User: The target is the Activator of Hsp90 ATPase-like protein from Cellulomonas.

Target sequence: MPAKPTVPVARRTVVEVDVAAPAATVWAHVREPHLIRRWFGWDSPGLDAEIRQIFVDLPAVGQHEDGTRTLTWPHGHDVLAVHPGGEGPTRVAVTRASHDGLSSYDGVFDPVDEGWITFLHQLRFALEVHPGEDRVSLVSTGMDAGGRDDPLLFRAGLHGVRGTPVGSHVEATRPDGSRVGGTLVLRSEHQIGIHLHGIAESLLVLVEEPAARRPPHGVVDAYLSTYGLDDAMLAEARRRWAGWWGAA

Starting nanobody, numbered sequentially along the chain: QVKLEESGGGSVQTGGSLRLTCAASGRTSDINAMGWFRQAPGKEREFVSGILFAWGLTGYADSVKGRFTISRDNAKNTVDLQMNSLKPEDTAIYYCAASLGGFGYFSLRKYDYWGQGTQVTVSS

This is the structural model for those sequences.
Amino acid sequence: MPAKPTVPVARRTVVEVDVAAPAATVWAHVREPHLIRRWFGWDSPGLDAEIRQIFVDLPAVGQHEDGTRTLTWPHGHDVLAVHPGGEGPTRVAVTRASHDGLSSYDGVFDPVDEGWITFLHQLRFALEVHPGEDRVSLVSTGMDAGGRDDPLLFRAGLHGVRGTPVGSHVEATRPDGSRVGGTLVLRSEHQIGIHLHGIAESLLVLVEEPAARRPPHGVVDAYLSTYGLDDAMLAEARRRWAGWWGAA
Amino acid sequence: QVKLEESGGGSVQTGGSLRLTCAASGRTSDINAMGWFRQAPGKEREFVSGILFAWGLTGYADSVKGRFTISRDNAKNTVDLQMNSLKPEDTAIYYCAASLGGFGYFSLRKYDYWGQGTQVTVSS
């Protein structure tokens, strides 16, 4: 029986984060739905069902000789790997199959890549800043990015953050005149992540879709991960959130 | 850019079946997920079923699991919802939706394009 040669599908790293938490803790946060909820996705009526499908029902679980544990999604397209750090941080990485020859990829924006980038940064934030705490997220999606003479990020007081190095302090003066400070923790081609230091430590992530994909100006999605707010504080956070972006 | 058209709605008795079809036209190459939502009188629009194209991942609301099946036909740019063992509580307007996003396909706010809806009525 003749063996056909096989050519490995080229793989690419989409995102890696180092997490200052034990590997077993990180692994639990990719396997147990109530822990996954602390970082994955955004609050919606369907989030629990999505978590179960994505992290429980679909992936194959792998254990490797070096202690690495993996989730592999159907057809081997996506792999999430948790690499033990020994005395150092645990590394979490998502790799995906090459875009090679895919007609559906526009050469600029892959929405699944962007989701993984956001989520792994949210995972790191949840585990490093808010271990053991449940998340409540605030969301504004589909916002027009604005033309050159009226950009959304300028109106939001965030126009200067693109020139700021990761690790640097940033401040925003929001449309209502209030100020919020933070630290830039993520900058990529399509994303900005800011650890906000206001009432509570929270993570703001902005995802920008380019104009070519979302005419005429592109679209911004904004996500805030909050932890540990009582009902009154959360109500205030929601009011400030709504005023930050306008009626989107 | 993307237009969605539902068909296949109608009236059936409890225990009956219907097949809904959603046809996508326009700039369909950017669609990464399609789903079905429904809205009963006096209620909010809710997720029924969805398919994420990248992984062939199908999802179902708990209320329809085992009774409804979503499937996709790439050649025709259609997504079907086979609804079996229908109950009066399934009565609603059913909307097809399409998303250009990756994750969050259970959430209304991640869907960019919507059809006009098709009525499904399940009598006792």
């Amino acid at each position: 029986m003749p063996a056909k040669p096989t050519v490995p599908v080229a793989r690419r790293t989409v995102v890696e984060v180092d997490v200052a938490a034990p590997a077993a803790t990180v692994w639990a946060h990719v396997r147990e739905p109530h822990l996954i909820r602390r970082w994955f996705g955004w609050d919606s009526p369907g989030l629990d069902a999505e978590i179960r499908q994505i992290f429980v029902d679909l992936p194959a679980v792998g254990q490797h000789e070096d202690g690495t544990r993996t989730l592999t999604w159907p057809h081997g397209h996506d792999v999430l790997a948790v690499h033990p750090g020994g005395e150092g941080p645990t590394r979490v990485a998502v790799t995906r199959a090459s875009h090679d020859g895919l007609s559906s990829y526009d050469g600029v924006f892959d929405p699944v890549d962007e989701g993984w980038i956001t989520f792994l940064h949210q995972l790191r934030f949840a585990l490093e800043v808010h271990p053991g705490e449940d998340r409540v997220s605030l969301v504004s999606t589909g916002m027009d990015a604005g033309g050159r003479d009226d950009p959304l990020l300028f109106r939001a007081g965030l126009h200067g953050v693109r020139g700021t190095p990761v690790g640097s302090h940033v401040e925003a003066t929001r449309p209502d005149g209030s100020r919020v400070g933070g630290t830039l923790v993520l900058r990529s081609e399509h994303q900005i992540g800011i650890h906000l230091h206001g009432i509570a430590e929270s993570l703001l992530v902005l995802v920008e879709e380019p104009a070519a994909r979302r005419p005429p100006h592109g679209v911004v999605d904004a996500y805030l991960s909050t932890y540990g707010l009582d009902d009154a504080m959360l109500a205030e956070a929601r009011r400030r959130w709504a005023g930050w972006w306008g009626a989107a | 850019q993307v237009k969605l058209e539902e068909s296949g709605g109608g009236s059936v008795q409890t225990g009956g079946s219907l097949r809904l079809t959603c046809a996508a036209s326009g700039r369909t190459s950017d669609i990464n997920a399609m789903g079905w939502f429904r809205q009963a009188p006096g209620k909010e629009r809710e997720f029924v079923s969805g398919i994420l194209f990248a992984w062939g991942l199908t999802g179902y609301a708990d209320s329809v699991k085992g009774r409804f099946t979503i499937s996709r036909d790439n050649a025709k740019n259609t997504v079907d919802l086979q609804m079996n063992s229908l109950k009066p509580e399934d009565t609603a307007i059913y909307y097809c939706a399409a998303s250009l996003g990756g994750f969050g396909y259970f959430s209304l706010r991640k869907y960019d394009y919507w059809g006009q809806g098709t009525q499904v009525t399940v009598s006792s």

Reply: All structures and binding outcomes here are computer predictions, not measurements.

User: True or false: K to I at position 110 of the nanobody would cost it some binding.

Reply: False; predicted binding is retained. K110, in CDR3, rests against the target's W42, forms a salt bridge with D221 and hydrogen-bonds to Y223. Isoleucine keeps no lasting contact, so those interactions seem dispensable in this design. With no gain, the starting design remains the parent sequence, the best so far and the base for further substitutions.

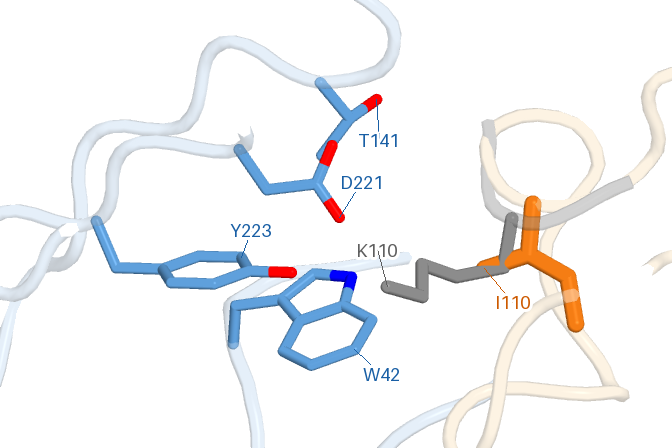
K to I at position 110, with the old side chain gray, the new one orange, and target residues W42, D221 and Y223 blue. Here and below, any dashes link polar atoms that lie close in one sampled model; the text counts only contacts that most of the models share.

User: What's the effect of G to K at position 101?

Reply: Positive, and strongly so in the prediction. This CDR3 glycine only grazes the target's P111, whereas lysine forms salt bridges with E209 and D221. Pairing with two acids probably outweighs the like charge of the target's nearby R214. The binder also gains a salt bridge from D30 to the target's R213, and packing of F106 against the target's Q53. This candidate becomes the parent sequence.

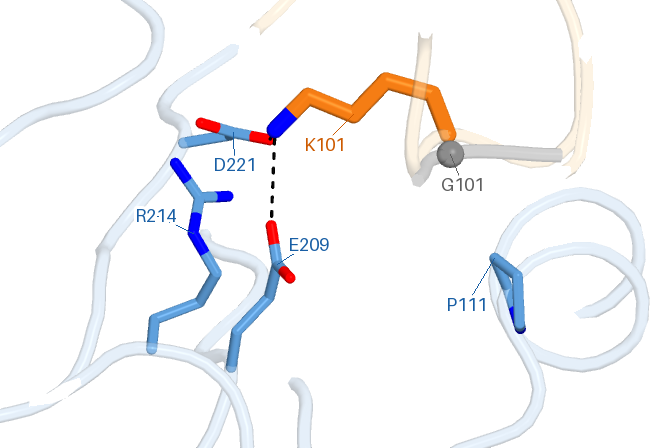
G to K at position 101, with target residues P111, E209, R214 and D221.

User: Would R to M at position 27 likely compromise the binder's hold?

Reply: Yes, the modelled hold weakens sharply. R27, in CDR1, hydrogen-bonds to the backbone of the target's A212. Methionine's side chain cannot donate that bond and merely brushes the target's R213, whose salt bridge with the binder's D30 also disappears. The arginine may tether CDR1 to this target loop, and it stays.

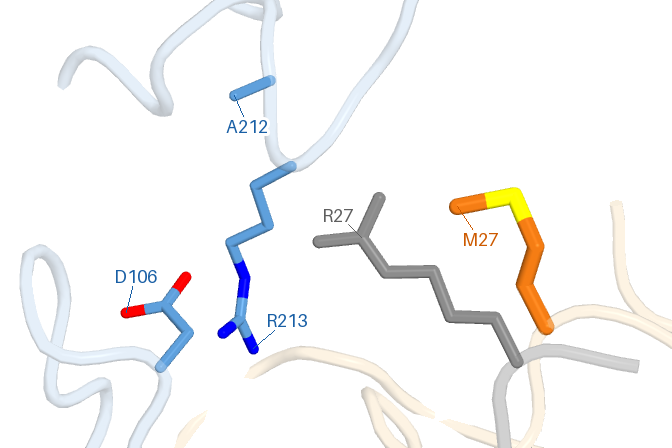
R to M at position 27, with target residues A212 and R213.

User: Would F to Q at position 106 be a step backward?

Reply: No, a predicted step forward. F106, in CDR3, lies against G46, A49, E50 and Q53 on a target helix. Glutamine still packs against E50 and adds a hydrogen bond to Q53, while the binder's Y105 gains a backbone hydrogen bond to E50. An amide seems to suit this partly polar surface better than a ring does. The parent sequence now carries K101 and Q106.

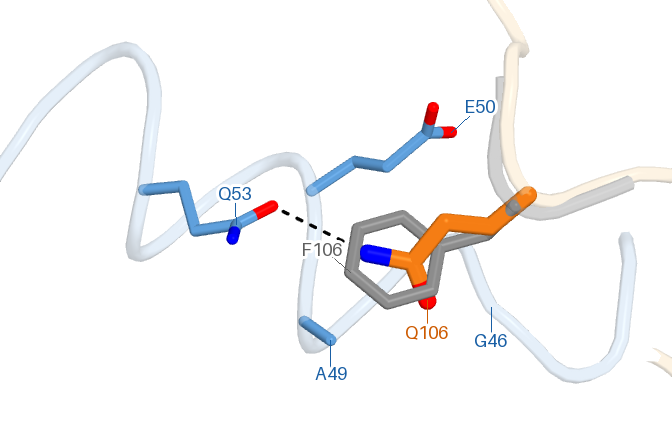
F to Q at position 106, with target residues G46, A49, E50 and Q53.

User: True or false: G to Y at position 104 would cost some binding.

Reply: True, the predicted loss is large. The CDR3 glycine makes only light contact with the target's E50. Tyrosine reaches G41, W42 and F119, and the binder's W55 gains a hydrogen bond to the target's D78. However, the binder's K101 loses its salt bridge to E209, and its D112 stops packing against R214. Accommodating the ring may shift the loop, so glycine stays.

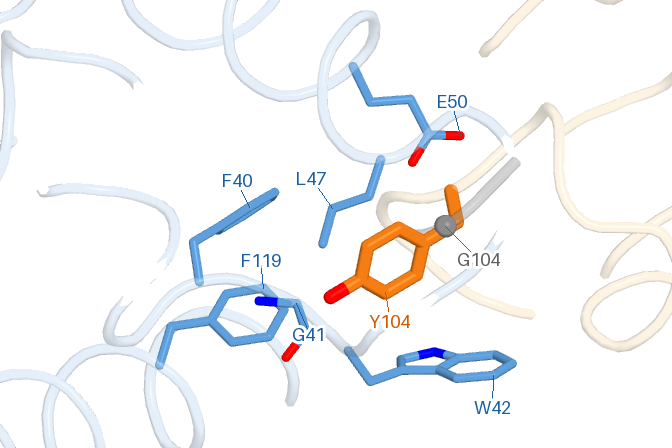
G to Y at position 104, with target residues G41, W42, E50 and F119.

User: How does Y to K at position 105 affect binding?

Reply: Negatively, with a steep predicted drop. Y105, in CDR3, packs against the target's E50, bonds to it through the backbone and hydrogen-bonds to Q53. With lysine, the complex cannot be modelled reliably, so its contacts are unknown. A nearby acid is apparently not enough to make a positive charge useful, and tyrosine is kept.

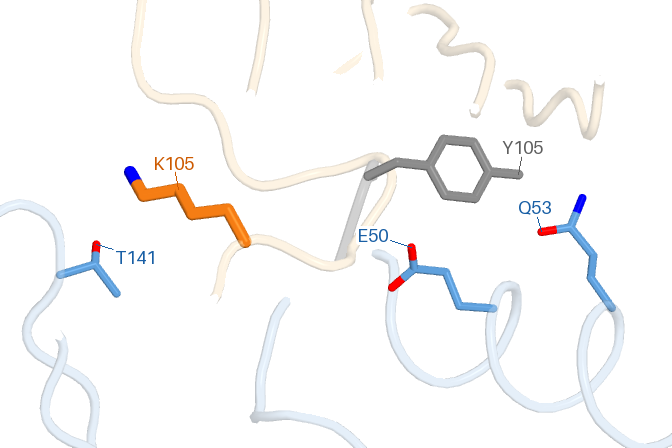
Y to K at position 105, overlaid on the parent sequence's pose, with target residues E50 and Q53.

User: Is G to E at position 102 likely to compromise the hold?

Reply: Yes, it is expected to loosen considerably. This CDR3 glycine just skims the target's P111 and V112. Glutamate presses against P111, G115 and F119, and the binder's K110 loses its hydrogen bond to the target's Y223. Placing a charge on a nonpolar patch is a plausible cause, as is losing glycine's flexibility. The substitution is dropped.

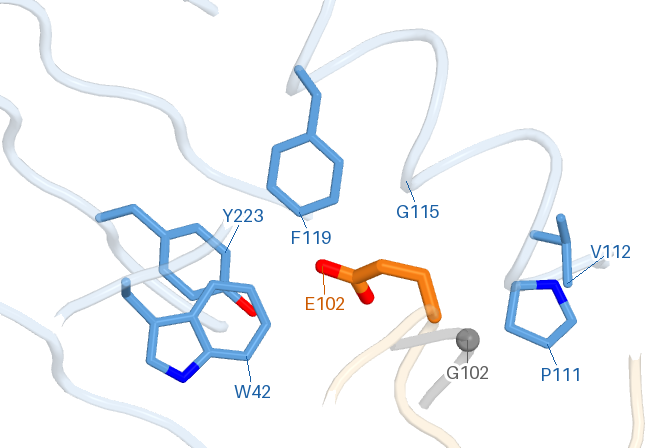
G to E at position 102, with target residues P111, V112, G115 and F119.

User: Would Y to E at position 113 set the binder back?

Reply: No, the prediction is more like standing still. At this end of CDR3, either residue has only marginal contact with the target's R214, and glutamate forms no salt bridge to it. The binder's K101 picks up packing against the target's T141, without evident benefit. The parent sequence is unchanged.

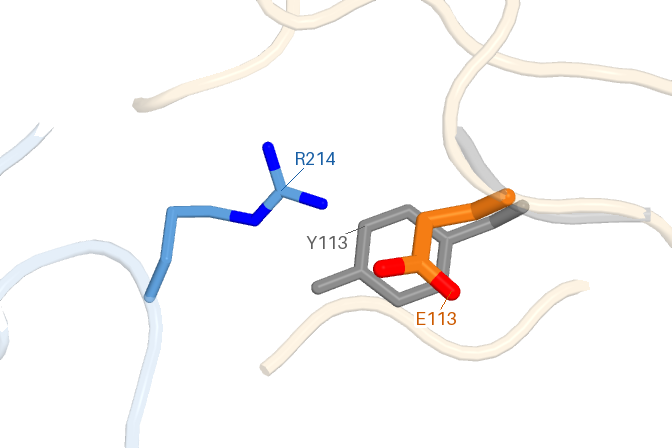
Y to E at position 113, with target residue R214.

User: True or false: L to V at position 57 would give up some binding.

Reply: True, binding is predicted to fall. In CDR2, both residues pack against the target's Q53 and L58. Elsewhere, the binder's N32 gains packing on P111, while its Y105 loses the backbone hydrogen bond to E50. The shorter valine may fit less snugly, though the contacts alone do not settle this. Leucine stays.

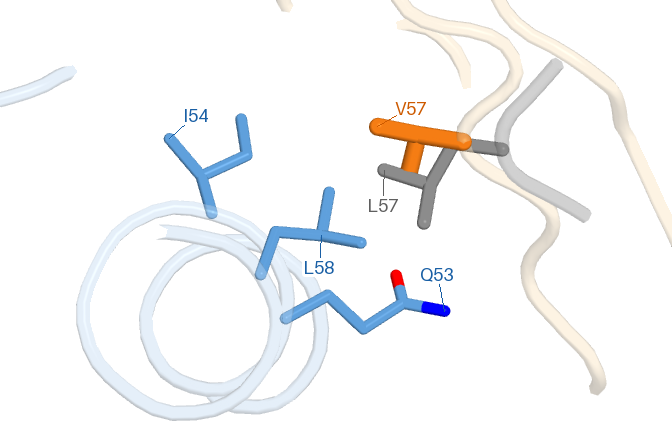
L to V at position 57, with target residues Q53 and L58.

User: What's the effect of L to K at position 57?

Reply: Negative, and the computed loss is large. Leucine's packing against the target's Q53 and L58 gives way to a complex with no dependable arrangement. Taken with valine, this suggests that the site prefers a nonpolar side chain of leucine's reach and shape, so L57 is retained.

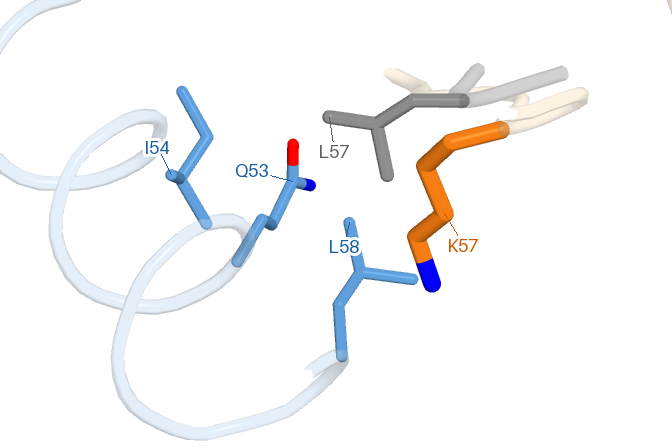
L to K at position 57, with target residues Q53, I54 and L58.

User: Would N to A at position 32 likely weaken the hold?

Reply: Yes, the predicted hold is weaker. N32, in CDR1, sits at the fringe of the target's P111 and R213, and alanine keeps only the faint P111 contact. The binder's Y105 loses its backbone hydrogen bond to E50, although its D112 is relieved of the like charge of E209. The direct contacts explain little, so asparagine may instead support the loops' shape. It stays.

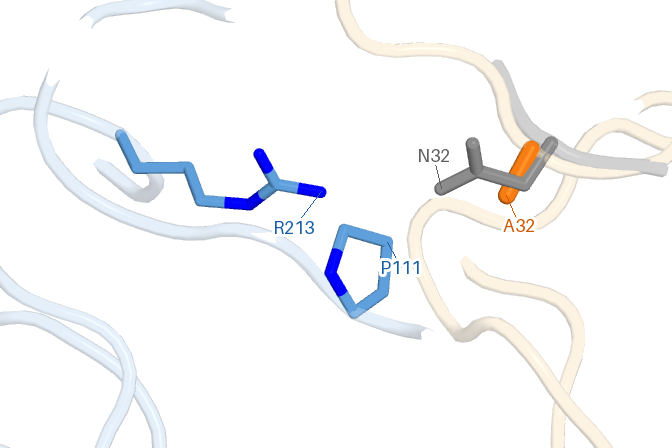
N to A at position 32, with target residues P111 and R213.

User: Would F to Y at position 103 be a step backward?

Reply: Yes, predicted binding worsens greatly. F103, in CDR3, nestles among the target's F40, I54, V112, G115, W116 and F119. Tyrosine keeps only G115 and F119, while the binder's L57 picks up I54. The added hydroxyl is probably too polar or too bulky for this hydrophobic pocket, and phenylalanine is kept.

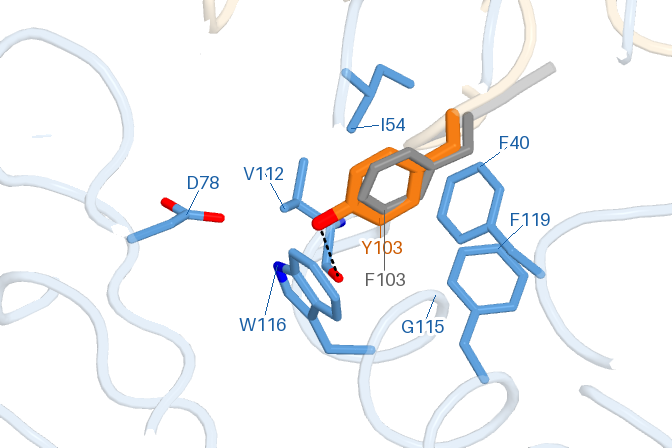
F to Y at position 103, with target residues F40, I54, V112, G115, W116 and F119.

User: True or false: A to R at position 54 would cost some binding.

Reply: False; it gains predicted binding. This CDR2 alanine has no consistent contact, but arginine reaches a salt bridge with the target's D78 and packs against V112. The binder's R109 also gains packing on V139. These additions seem to outweigh the like charge of the target's R96 and the loss of packing by the binder's W55 on D78 and L100 on R214. R54 joins the parent sequence.

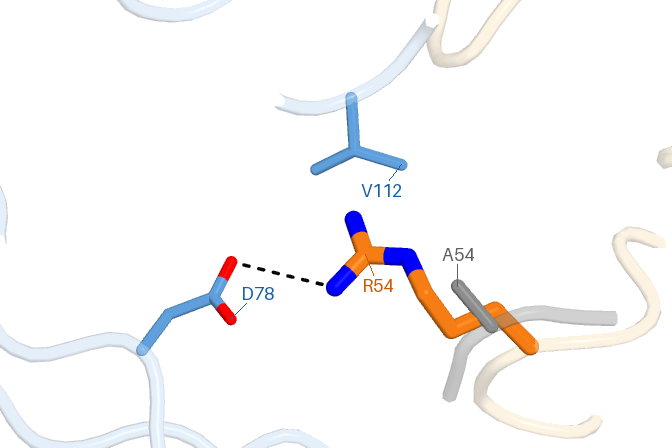
A to R at position 54, with target residues D78 and V112.

User: And the effect of D to E at position 30?

Reply: Neutral, as modelled. D30, in CDR1, forms a salt bridge with the target's R213. The longer glutamate loses it and lies near the target's similarly charged D106. The contacts do not explain why this costs so little, but the bridge appears nonessential. The parent sequence keeps aspartate.

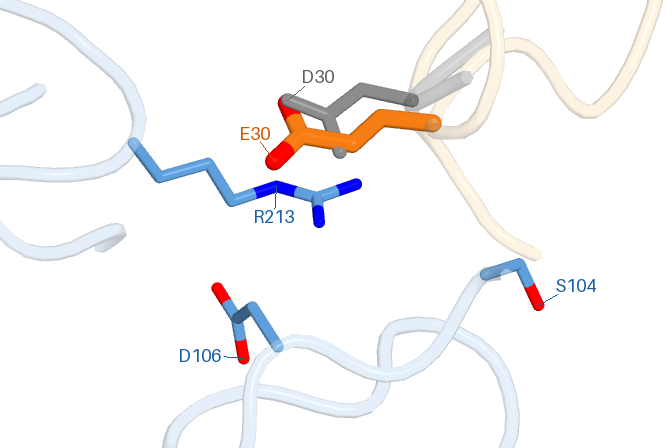
D to E at position 30, with target residues D106 and R213.

User: Which design comes out best, and what does this target want from a binder?

Reply: The best combines G to K at position 101, F to Q at position 106 and A to R at position 54. It has a confidently modelled interface and is predicted to bind far better than the starting design.

Final sequence: QVKLEESGGGSVQTGGSLRLTCAASGRTSDINAMGWFRQAPGKEREFVSGILFRWGLTGYADSVKGRFTISRDNAKNTVDLQMNSLKPEDTAIYYCAASLKGFGYQSLRKYDYWGQGTQVTVSS

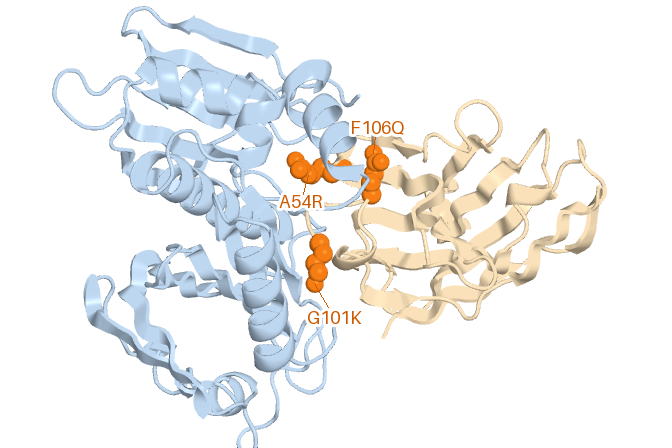
The final complex, with the target pale blue, the binder pale orange and the substituted side chains as orange spheres.

The predictions favor a hydrophobic center flanked by matched charges and hydrogen bonds. The binder's F103 fills the pocket around the target's F40, W116 and F119, and its L57 covers the target's L58. The binder's W55 also packs broadly, though no candidate tests it. Long, positive side chains suit positions 101 and 54, reaching the target's E209 and D221 from the first and D78 from the second. The binder's Y105 and Q106 supply packing and hydrogen bonds along the target's E50 and Q53, while its R27 bonds to the backbone of A212.

The predictions also favor keeping the binder's G102, G104 and N32, despite their sparse contacts, whereas positions 30, 110 and 113 tolerate the substitutions tried. They argue against a hydroxyl on the ring at 103, charge at 102, bulk at 104, lysine at 57 or 105, a shorter side chain at 57, and giving up the hydrogen-bond donor at 27.